# Substitutions in an antibody Fv directed at NtrC

The starting design is an antibody Fv modelled against the response regulatory domain of the DNA-binding transcriptional regulator NtrC from Bradyrhizobium sp.

Target sequence: SILVADDDTAIRTVLNQALSRAGYEVRLTGNAATLWRWVSQGEGDLVITDVVMPDENAFDLLPRIKKMRPNLPVIVMSAQNTFMTAIRPSERGAYEYLPKPFDLKELITIVGRAL

Starting design: VH: EVQLQQSGTVLARPGASVKMSCEASGYTFTDNLVHWLKKRPGQGLEWIGTINYGDGDTSYNQRFKGKAKLTAVTSTSTAYMELSSLTNEDSAVYYCTRLLFELATAKILDYWGQGTTLTVSS VL: DIQMTQTTSSLSASLGDRVTISCRASQDINKFVTWYQQKPDGTVKLLIYYANKLHSGVPSRFSGSGSGTDYSLTISNLEQEDVANYFCQQSLRNSYTFGGGTKLEIK

Co-folded model of the target and the binder:
């Protein structure tokens, strides 16, 4: 089961379609609060989240996720990735940063490795 | 071959409503996101909204809520836009365009319809 | 909304010239800019995305550059087929906003 958070409806639709074609079960949300609720309830085997969401930045959410579920991989999609490429994902609690724009094949490859 | 075929030129009176179409062909329904854009002379394109041909799900630019209504018929791969309460400001060329699926996070529009011209005059 | 401005509405140049078309954003868009070509017959083609990445099948005489709020499309070795309207689009936020366009003509 994959939890996806992105506030762009078109991007959520595309990610759902790509991941479902690859055989994964997907849950989608547009906000960090719902993502946190799912994670805190023990849901999901992988998280894919955008950095910027209407209620909370994913980088503020990541430490809480890692503290509660240290083995849950989190992939962070980032539009502001120039700074992020200088900081390794593990130093911020993320399994991997995925800089936008990215090819959907790249996402599927990373997902396969994380699971 | 990917094609977006739009309906023909429309002449309308103020206060009327019109409905125009955008028929997609040459690709699968999993790539069904279509954007509608408005172009007036001397101005940049304005995004009106987005519709998924597959399930009819929509999102709108706030400036066009109440003006534009997007619908779709999945069996014919056709999206429709209805414009209501027409005024002279609605005279424009309207385009439908497709979001590039494989690089969707780039939010780029890789195929465009030919445009539908709407003229509103008394 | 992020406003995109192309202050030059038309441009005339000779075959073989190098031309540069500018686009300014009202705020930093972190290279999330796309350039399109609209031919006189109305067809629209994607040229450049993410400021400087050339879309597949686009001739290498097209290039893009810029950062922050200021972006440019450059056409080298201008050809007759390059007669078109060129416009930019920002893709950083969920809204889509476009520049007004720059028409390129061959004199």
């Amino acid at each position: 089961s994959i939890l996806v958070a992105d506030d762009d409806t078109a991007i959520r639709t595309v990610l759902n379609q790509a991941l479902s074609r690859a055989g994964y079960e997907v849950r989608l949300t547009g906000n960090a609060a719902t993502l946190w609720r799912w994670v805190s309830q023990g849901e999901g085997d992988l998280v894919i989240t955008d950095v910027v969401m209407p209620d909370e930045n994913a980088f503020d959410l990541l430490p809480r996720i890692k503290k509660m579920r240290p083995n849950l991989p989190v992939i962070v999609m980032s539009a502001q990735n120039t700074f992020m490429t200088a900081i390794r994902p593990s130093e911020r609690g993320a399994y991997e940063y995925l800089p936008k724009p990215f090819d959907l094949k790249e996402l599927i490859t990373i997902v396969g490795r994380a699971l | 071959e990917v094609q977006l075929q739009q309906s023909g030129t429309v002449l309308a009176r103020p206060g009327a409503s019109v409905k125009m179409s955008c028929e997609a062909s040459g690709y699968t329904f999993t790539d069904n996101l279509v954007h509608w854009l408005k172009k007036r002379p001397g101005q940049g394109l304005e995004w009106i909204g987005t519709i998924n041909y597959g399930d009819g799900d929509t999102s709108y630019n706030q400036r066009f809520k109440g003006k534009a209504k997007l619908t779709a018929v999945t069996s014919t791969s056709t999206a429709y836009m209805e414009l209501s309460s027409l005024t002279n400001e609605d005279s424009a060329v309207y385009y439908c365009t497709r979001l590039l699926f494989e690089l969707a996070t780039a939010k780029i529009l890789d195929y465009w319809g030919q445009g539908t011209t709407l003229t509103v005059s008394s | 909304d992020i406003q995109m401005t192309q202050t030059t509405s038309s441009l005339s140049a000779s075959l073989g010239d190098r031309v540069t078309i500018s686009c300014r954003a009202s705020q930093d868009i972190n290279k999330f800019v796309t350039w399109y070509q609209q031919k006189p017959d109305g067809t629209v083609k994607l040229l450049i995305y993410y400021a400087n990445k050339l879309h597949s099948g686009v001739p290498s005489r097209f290039s893009g550059s810029g950062s922050g709020t200021d972006y440019s499309l450059t056409i080298s070795n201008l050809e007759q087929e390059d007669v078109a309207n060129y416009f930019c689009q920002q893709s950083l936020r969920n809204s889509y906003t476009f520049g007004g366009g720059t028409k390129l003509e061959i004199k």

Binder residues are prefixed HC (heavy chain) or LC (light chain), and unprefixed residues belong to the target. Numbering is sequential along each chain. All structures and outcomes are computational predictions, judged by an interface score rather than by experiment.

CDR-H3 lies across the target's helical residues I11 and V14 and the loop running from K100 to D103, with HC K107 forming a salt bridge to D8. CDR-H1 meets the helix from A10 to R21, while the light chain touches D7, D8, A79, K100 and P101. Each round modifies the best design so far, called the reference.

## 1. HC A104V

HC A104, in CDR-H3, packs against V14. Its substitution by valine is predicted to be neutral, and the reference is unchanged. Valine reaches I11 as well as V14, so this hydrophobic patch appears to accommodate a branched side chain without rewarding it here.

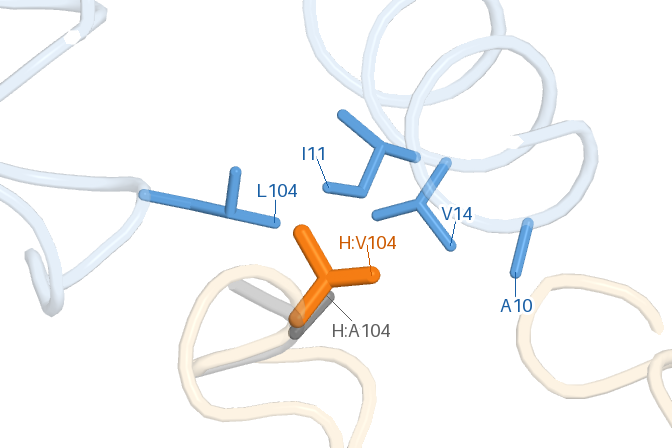
HC A104V near A10, I11, V14 and L104, with the old side chain gray, the new one orange and target residues blue. Dashes in these pictures mark polar contacts in a single prediction; the description keeps to bonds found in a majority of the models.

## 2. HC L103F/T105V and LC F32Y/R93G

In CDR-H3, HC L103 rests on P101 and F102, while HC T105 contacts I11, K100 and F102 and hydrogen-bonds to the F102 backbone. LC F32, in CDR-L1, covers A79, K100 and P101, and LC R93, in CDR-L3, grazes V52.

The variant is far inferior by the score and is discarded. It has no reliable modelled placement. Valine lacks threonine's hydrogen-bonding hydroxyl, a plausible cost, but the four substitutions cannot be separated.

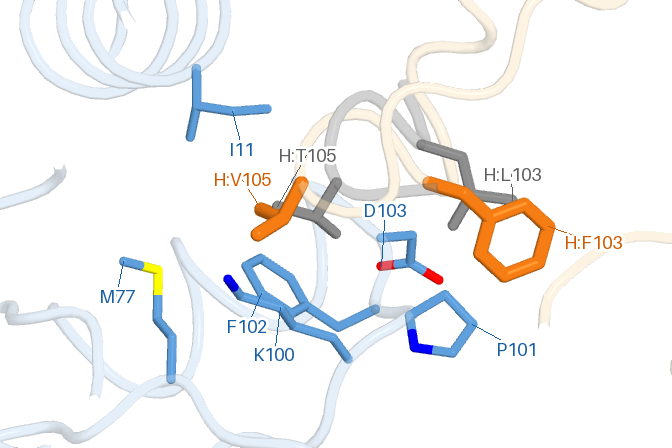
HC T105V and HC L103F with I11, M77 and K100 through D103.

## 3. HC T30Q and LC F32I

HC T30, in CDR-H1, hydrogen-bonds to R21 and, through a backbone contact, to Q17. LC F32 lies against A79, K100 and P101.

This pair is predicted to bind much more weakly and is dropped. The glutamine only brushes Q17 and R21, and the isoleucine scarcely reaches A79. HC F101 also loses Q17, and HC L103 loses P101 and F102, suggesting that the interface loosens beyond the substituted sites.

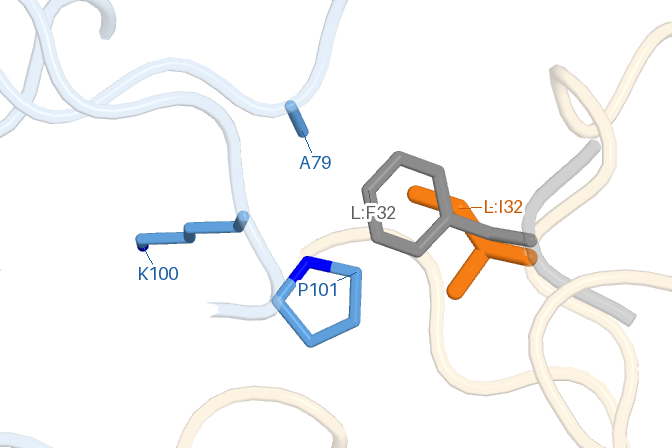
LC F32I beside A79, K100 and P101.

## 4. LC N94E

LC N94, in CDR-L3, hydrogen-bonds to D7 and packs against D8. With glutamate here, the design is expected to be a stronger binder, and it becomes the reference.

The longer side chain trades the D7 hydrogen bond for one to T9 and still touches D8. Its carboxylate sits near the like charge of D8, so the bond to T9 presumably outweighs that repulsion.

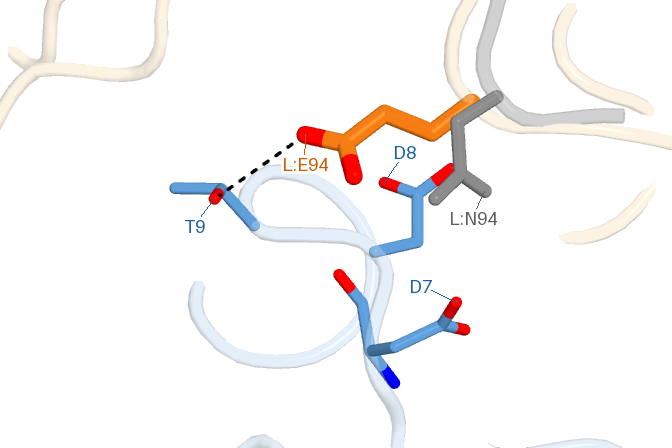
LC N94E among D7, D8 and T9.

## 5. HC N52S/A106V and LC F32K/Y50F

HC N52, in CDR-H2, makes marginal contact with T13. HC A106 (CDR-H3), LC F32 and LC Y50 (CDR-L2) converge on P101, with LC F32 also touching A79 and K100.

The combination is predicted to be strongly deleterious, so the reference stands. No dependable binding arrangement emerges. Reshaping the cluster around P101 and placing a positive charge near K100 are both possible causes.

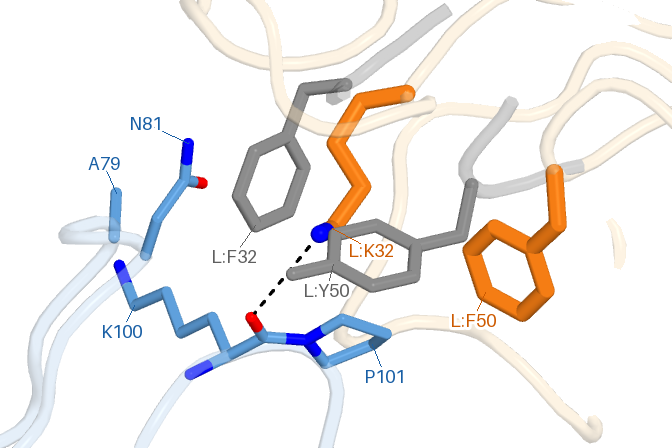
LC F32K and LC Y50F with A79, N81, K100 and P101.

## 6. HC F101A and LC F32Y

HC F101, in CDR-H3, packs against V14, Q17, A18 and L104 in the reference. LC F32 retains its contacts with A79, K100 and P101.

The result is expected to be a much weaker binder and is set aside. Alanine hardly reaches V14 and L104. Tyrosine keeps A79 and K100 and hydrogen-bonds to the A79 backbone, but it loses P101, and LC N30 loses its own bond to A79. The hydroxyl may shift the ring away from the proline, although this round cannot apportion the loss.

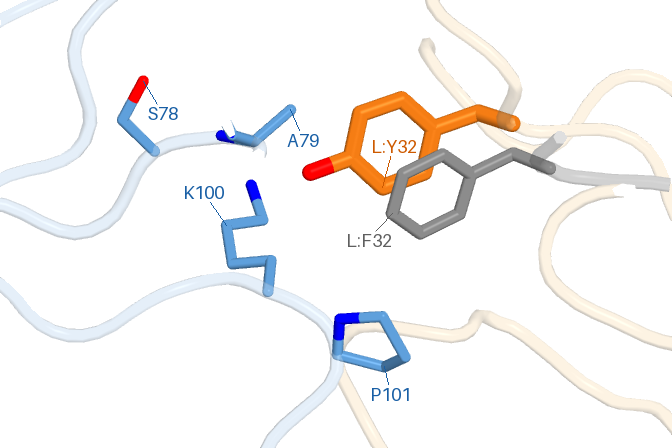
LC F32Y beside S78, A79, K100 and P101.

## 7. HC L33K and LC F32D

HC L33, in CDR-H1, sits against A10 and T13, while LC F32 meets A79, K100 and P101. Much weaker binding is predicted for the variant, and neither substitution is kept.

The model cannot place this Fv with confidence. Both substitutions put a charge where a nonpolar side chain packed, and the cost of shedding water from those charges may be responsible.

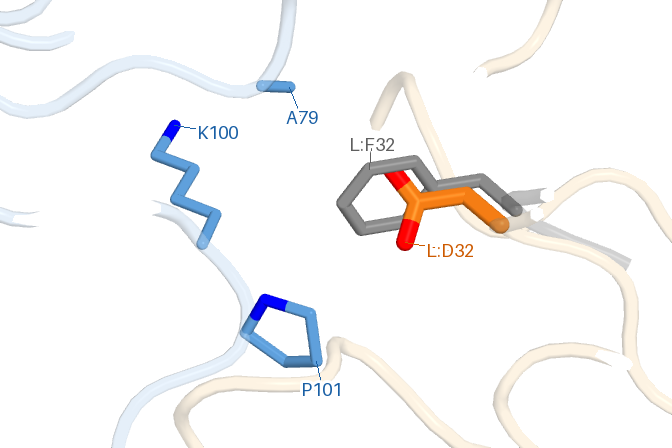
LC F32D near A79, K100 and P101, with the variant overlaid on the earlier design's pose.

## 8. HC A106L

HC A106 touches P101 from CDR-H3. Leucine at this position is predicted to be deleterious, and alanine stays.

Leucine still contacts P101, but HC E102 loses its backbone-to-backbone hydrogen bond with L104, and HC L103 comes off P101 and F102. The added bulk probably pushes the neighbouring stretch of CDR-H3 away from the target.

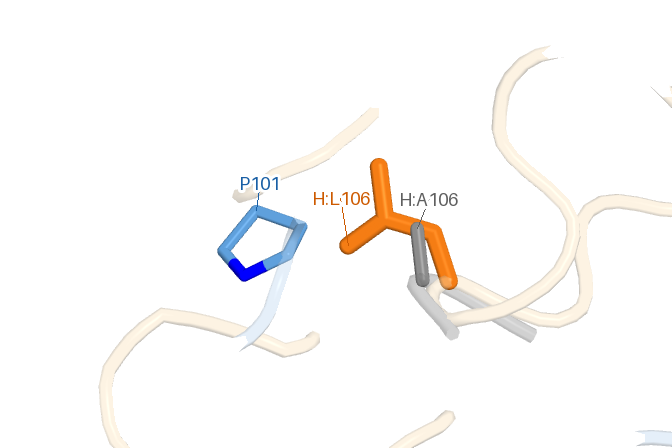
HC A106L against P101.

## 9. HC N52F/A104V and LC N30Y/N52S

HC N52 skims T13, and HC A104 rests on V14. LC N30, in CDR-L1, hydrogen-bonds to the A79 backbone, whereas LC N52, in CDR-L2, has no consistent target contact.

This design is superior by the score, and all four substitutions enter the reference. HC F52 packs against T13, HC V104 spans A10, I11 and V14, and LC Y30 lies on Q80 instead of bonding to A79. LC S52 remains without steady contact. HC L103 gains D103, while HC L33 loses T13 and HC K107 loses I11.

Broader packing is a likely explanation. Because HC A104V was neutral alone, the gain probably depends on the other substitutions or on their combination with it.

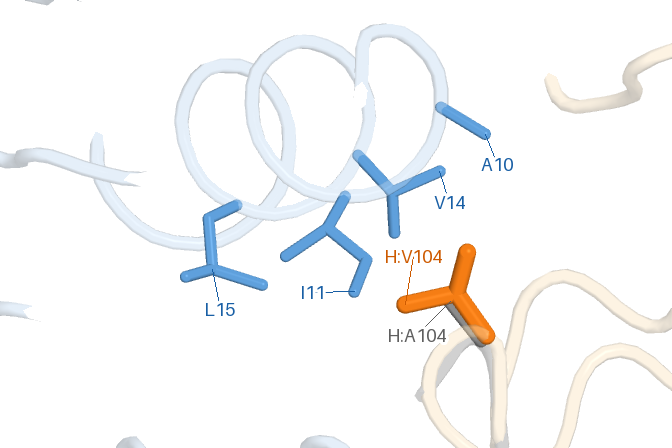
HC A104V among A10, I11, V14 and L15.

## 10. HC S59D and LC F32L

HC S59, in CDR-H2, touches T9, and LC F32 still covers A79, K100 and P101. The substituted Fv is predicted to bind far more weakly and is not retained.

Aspartate hydrogen-bonds to T9, but LC E94 loses its bond there, and HC V104 leaves A10. Leucine only grazes A79 and P101, although LC Y30 picks up A79 and T82. The acids may compete for T9, and leucine seems a poor stand-in for a flat ring.

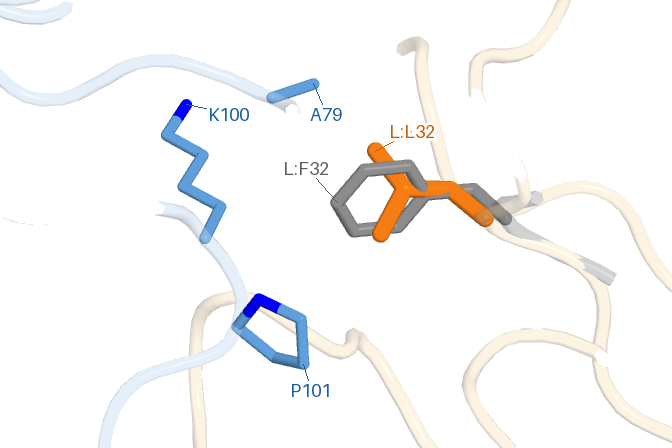
LC F32L beside A79, K100 and P101.

## 11. HC D31F/F52Y/T105A/K107M

HC D31, in CDR-H1, and HC K107, in CDR-H3, form salt bridges with R21 and D8, respectively. HC F52 contacts T13, and HC T105 packs against I11, K100 and F102 while bonding to the F102 backbone.

By the score, this set is far inferior, leaving the reference in place. Its position on the target is uncertain. Removing the charges behind those salt bridges along with the threonine hydroxyl plausibly leaves too little polar anchoring.

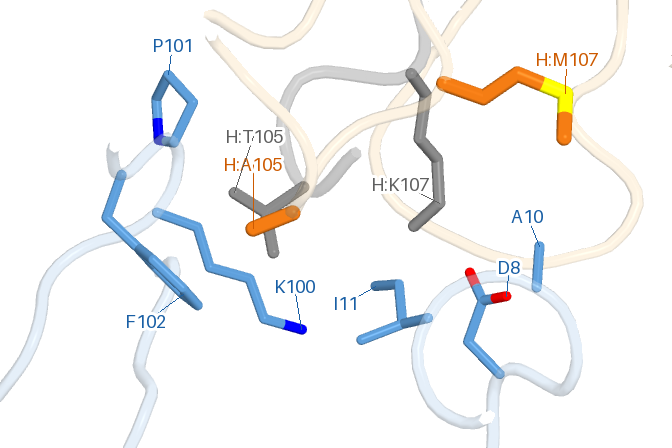
HC T105A and HC K107M with D8, A10, I11, K100, P101 and F102.

## 12. HC L33F/E102D/L103K and LC F32Y

HC L33 contacts A10, and HC E102, in CDR-H3, pairs its backbone with that of L104. HC L103 lies along P101, F102 and D103, while LC F32 meets A79, K100 and P101.

These substitutions are predicted to be highly deleterious together and are rejected. No trustworthy complex is obtained, so contacts cannot explain the result. Disturbed nonpolar packing around P101 is one possibility.

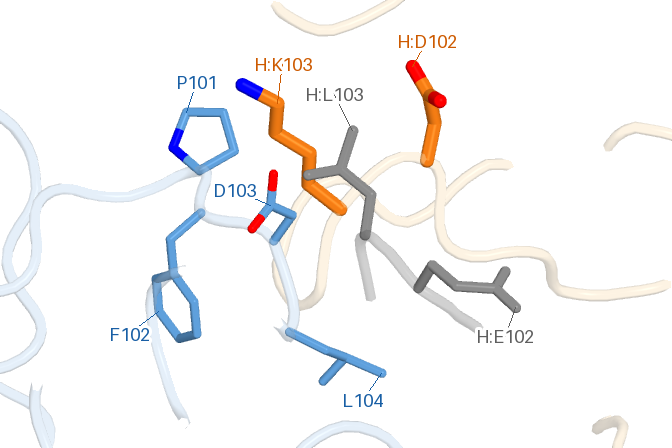
HC L103K and HC E102D along P101, F102, D103 and L104.

## 13. HC T105F and LC F32V

HC T105 fits among I11, K100 and F102 and bonds to the F102 backbone, while LC F32 covers A79, K100 and P101. The variant is expected to be a far weaker binder, and the reference holds.

The new phenylalanine extends to L15, M77 and L107 but forfeits the hydrogen bond, and valine scarcely meets A79. HC S59 gains a bond to T9 and HC K107 packs against D8 and I11, whereas HC F101 loses Q17 and HC V104 loses A10. Deeper hydrophobic contact apparently fails to offset the lost bond, the lost LC F32 ring, or both.

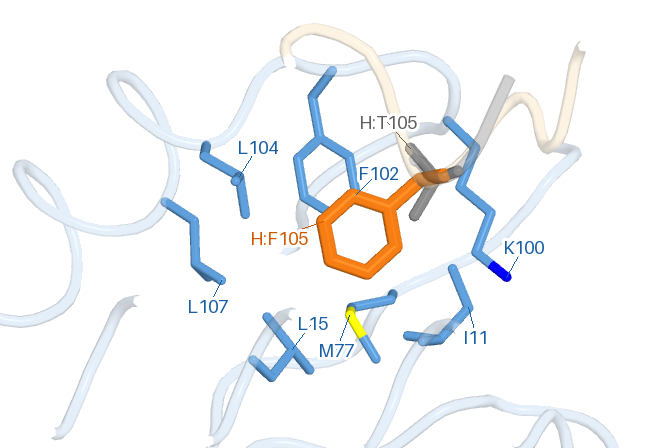
HC T105F among I11, L15, M77, K100, F102, L104 and L107.

## 14. HC F52P/F101A

HC F52 lies against T13, and HC F101 against V14, Q17 and L104. This pair is predicted to bind more tightly and becomes the reference.

Proline keeps the T13 contact, and alanine retains only V14. HC E102 now packs against D103 and L104, despite approaching the like charge of D103. Removing the rings may let CDR-H3 settle closer to this segment.

HC F101A also appeared in round 6, so its effect may depend on context, or LC F32Y may have driven that loss. Neither substitution in this round is tested alone.

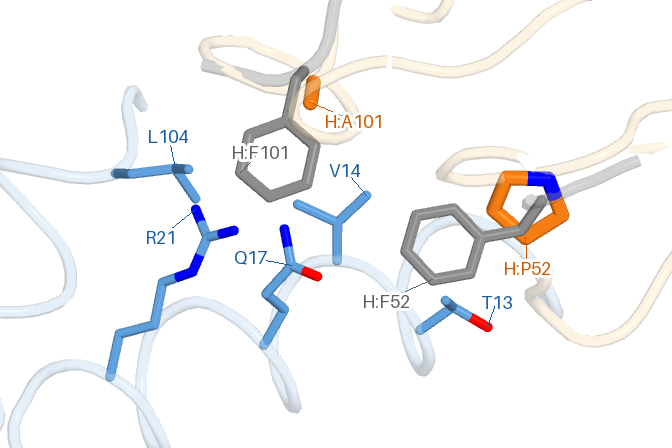
HC F101A and HC F52P with T13, V14, Q17, R21 and L104.

## Final design and target preferences

The best design overall carries HC N52P/F101A/A104V and LC N30Y/N52S/N94E. Its modelled interface is confident, and it is predicted to bind much more tightly than the starting Fv.

Final design: VH: EVQLQQSGTVLARPGASVKMSCEASGYTFTDNLVHWLKKRPGQGLEWIGTIPYGDGDTSYNQRFKGKAKLTAVTSTSTAYMELSSLTNEDSAVYYCTRLLAELVTAKILDYWGQGTTLTVSS VL: DIQMTQTTSSLSASLGDRVTISCRASQDIYKFVTWYQQKPDGTVKLLIYYASKLHSGVPSRFSGSGSGTDYSLTISNLEQEDVANYFCQQSLRESYTFGGGTKLEIK

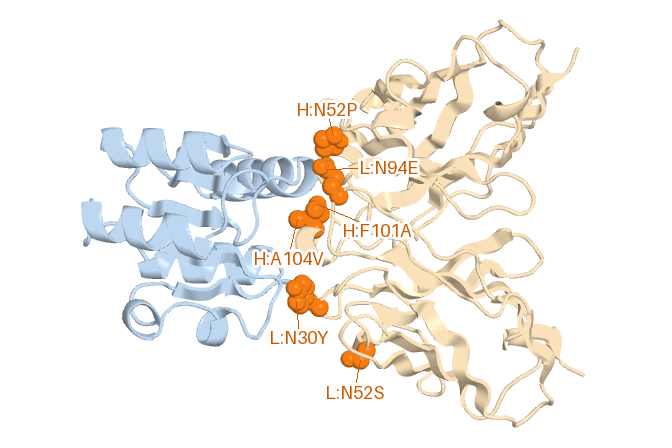
The whole final complex, with the target pale blue, the binder pale orange and side chains differing from the start shown as orange spheres.

The predictions favor close, largely nonpolar packing around P101, supplied by LC F32, LC Y50 and HC L103, with a small residue at HC 106. Every variant replacing LC F32 fares much worse, even with tyrosine, although each carries other substitutions too. The better designs also keep HC T105, whose hydroxyl suits the F102 backbone, and the backbone pairing of HC E102 with L104.

Along the helix from A10 to Q17, the favored design uses the compact nonpolar HC L33, HC P52, HC A101 and HC V104, together with the ring of HC Y53. At the polar edges, it retains the acid HC D31 opposite R21 and the base HC K107 opposite D8, and gains from glutamate at LC 94 bonding to T9.

The predictions argue against extra bulk at HC 106. Less directly, they disfavor replacing LC F32 or HC T105, placing charges at nonpolar packing sites and removing the salt bridges.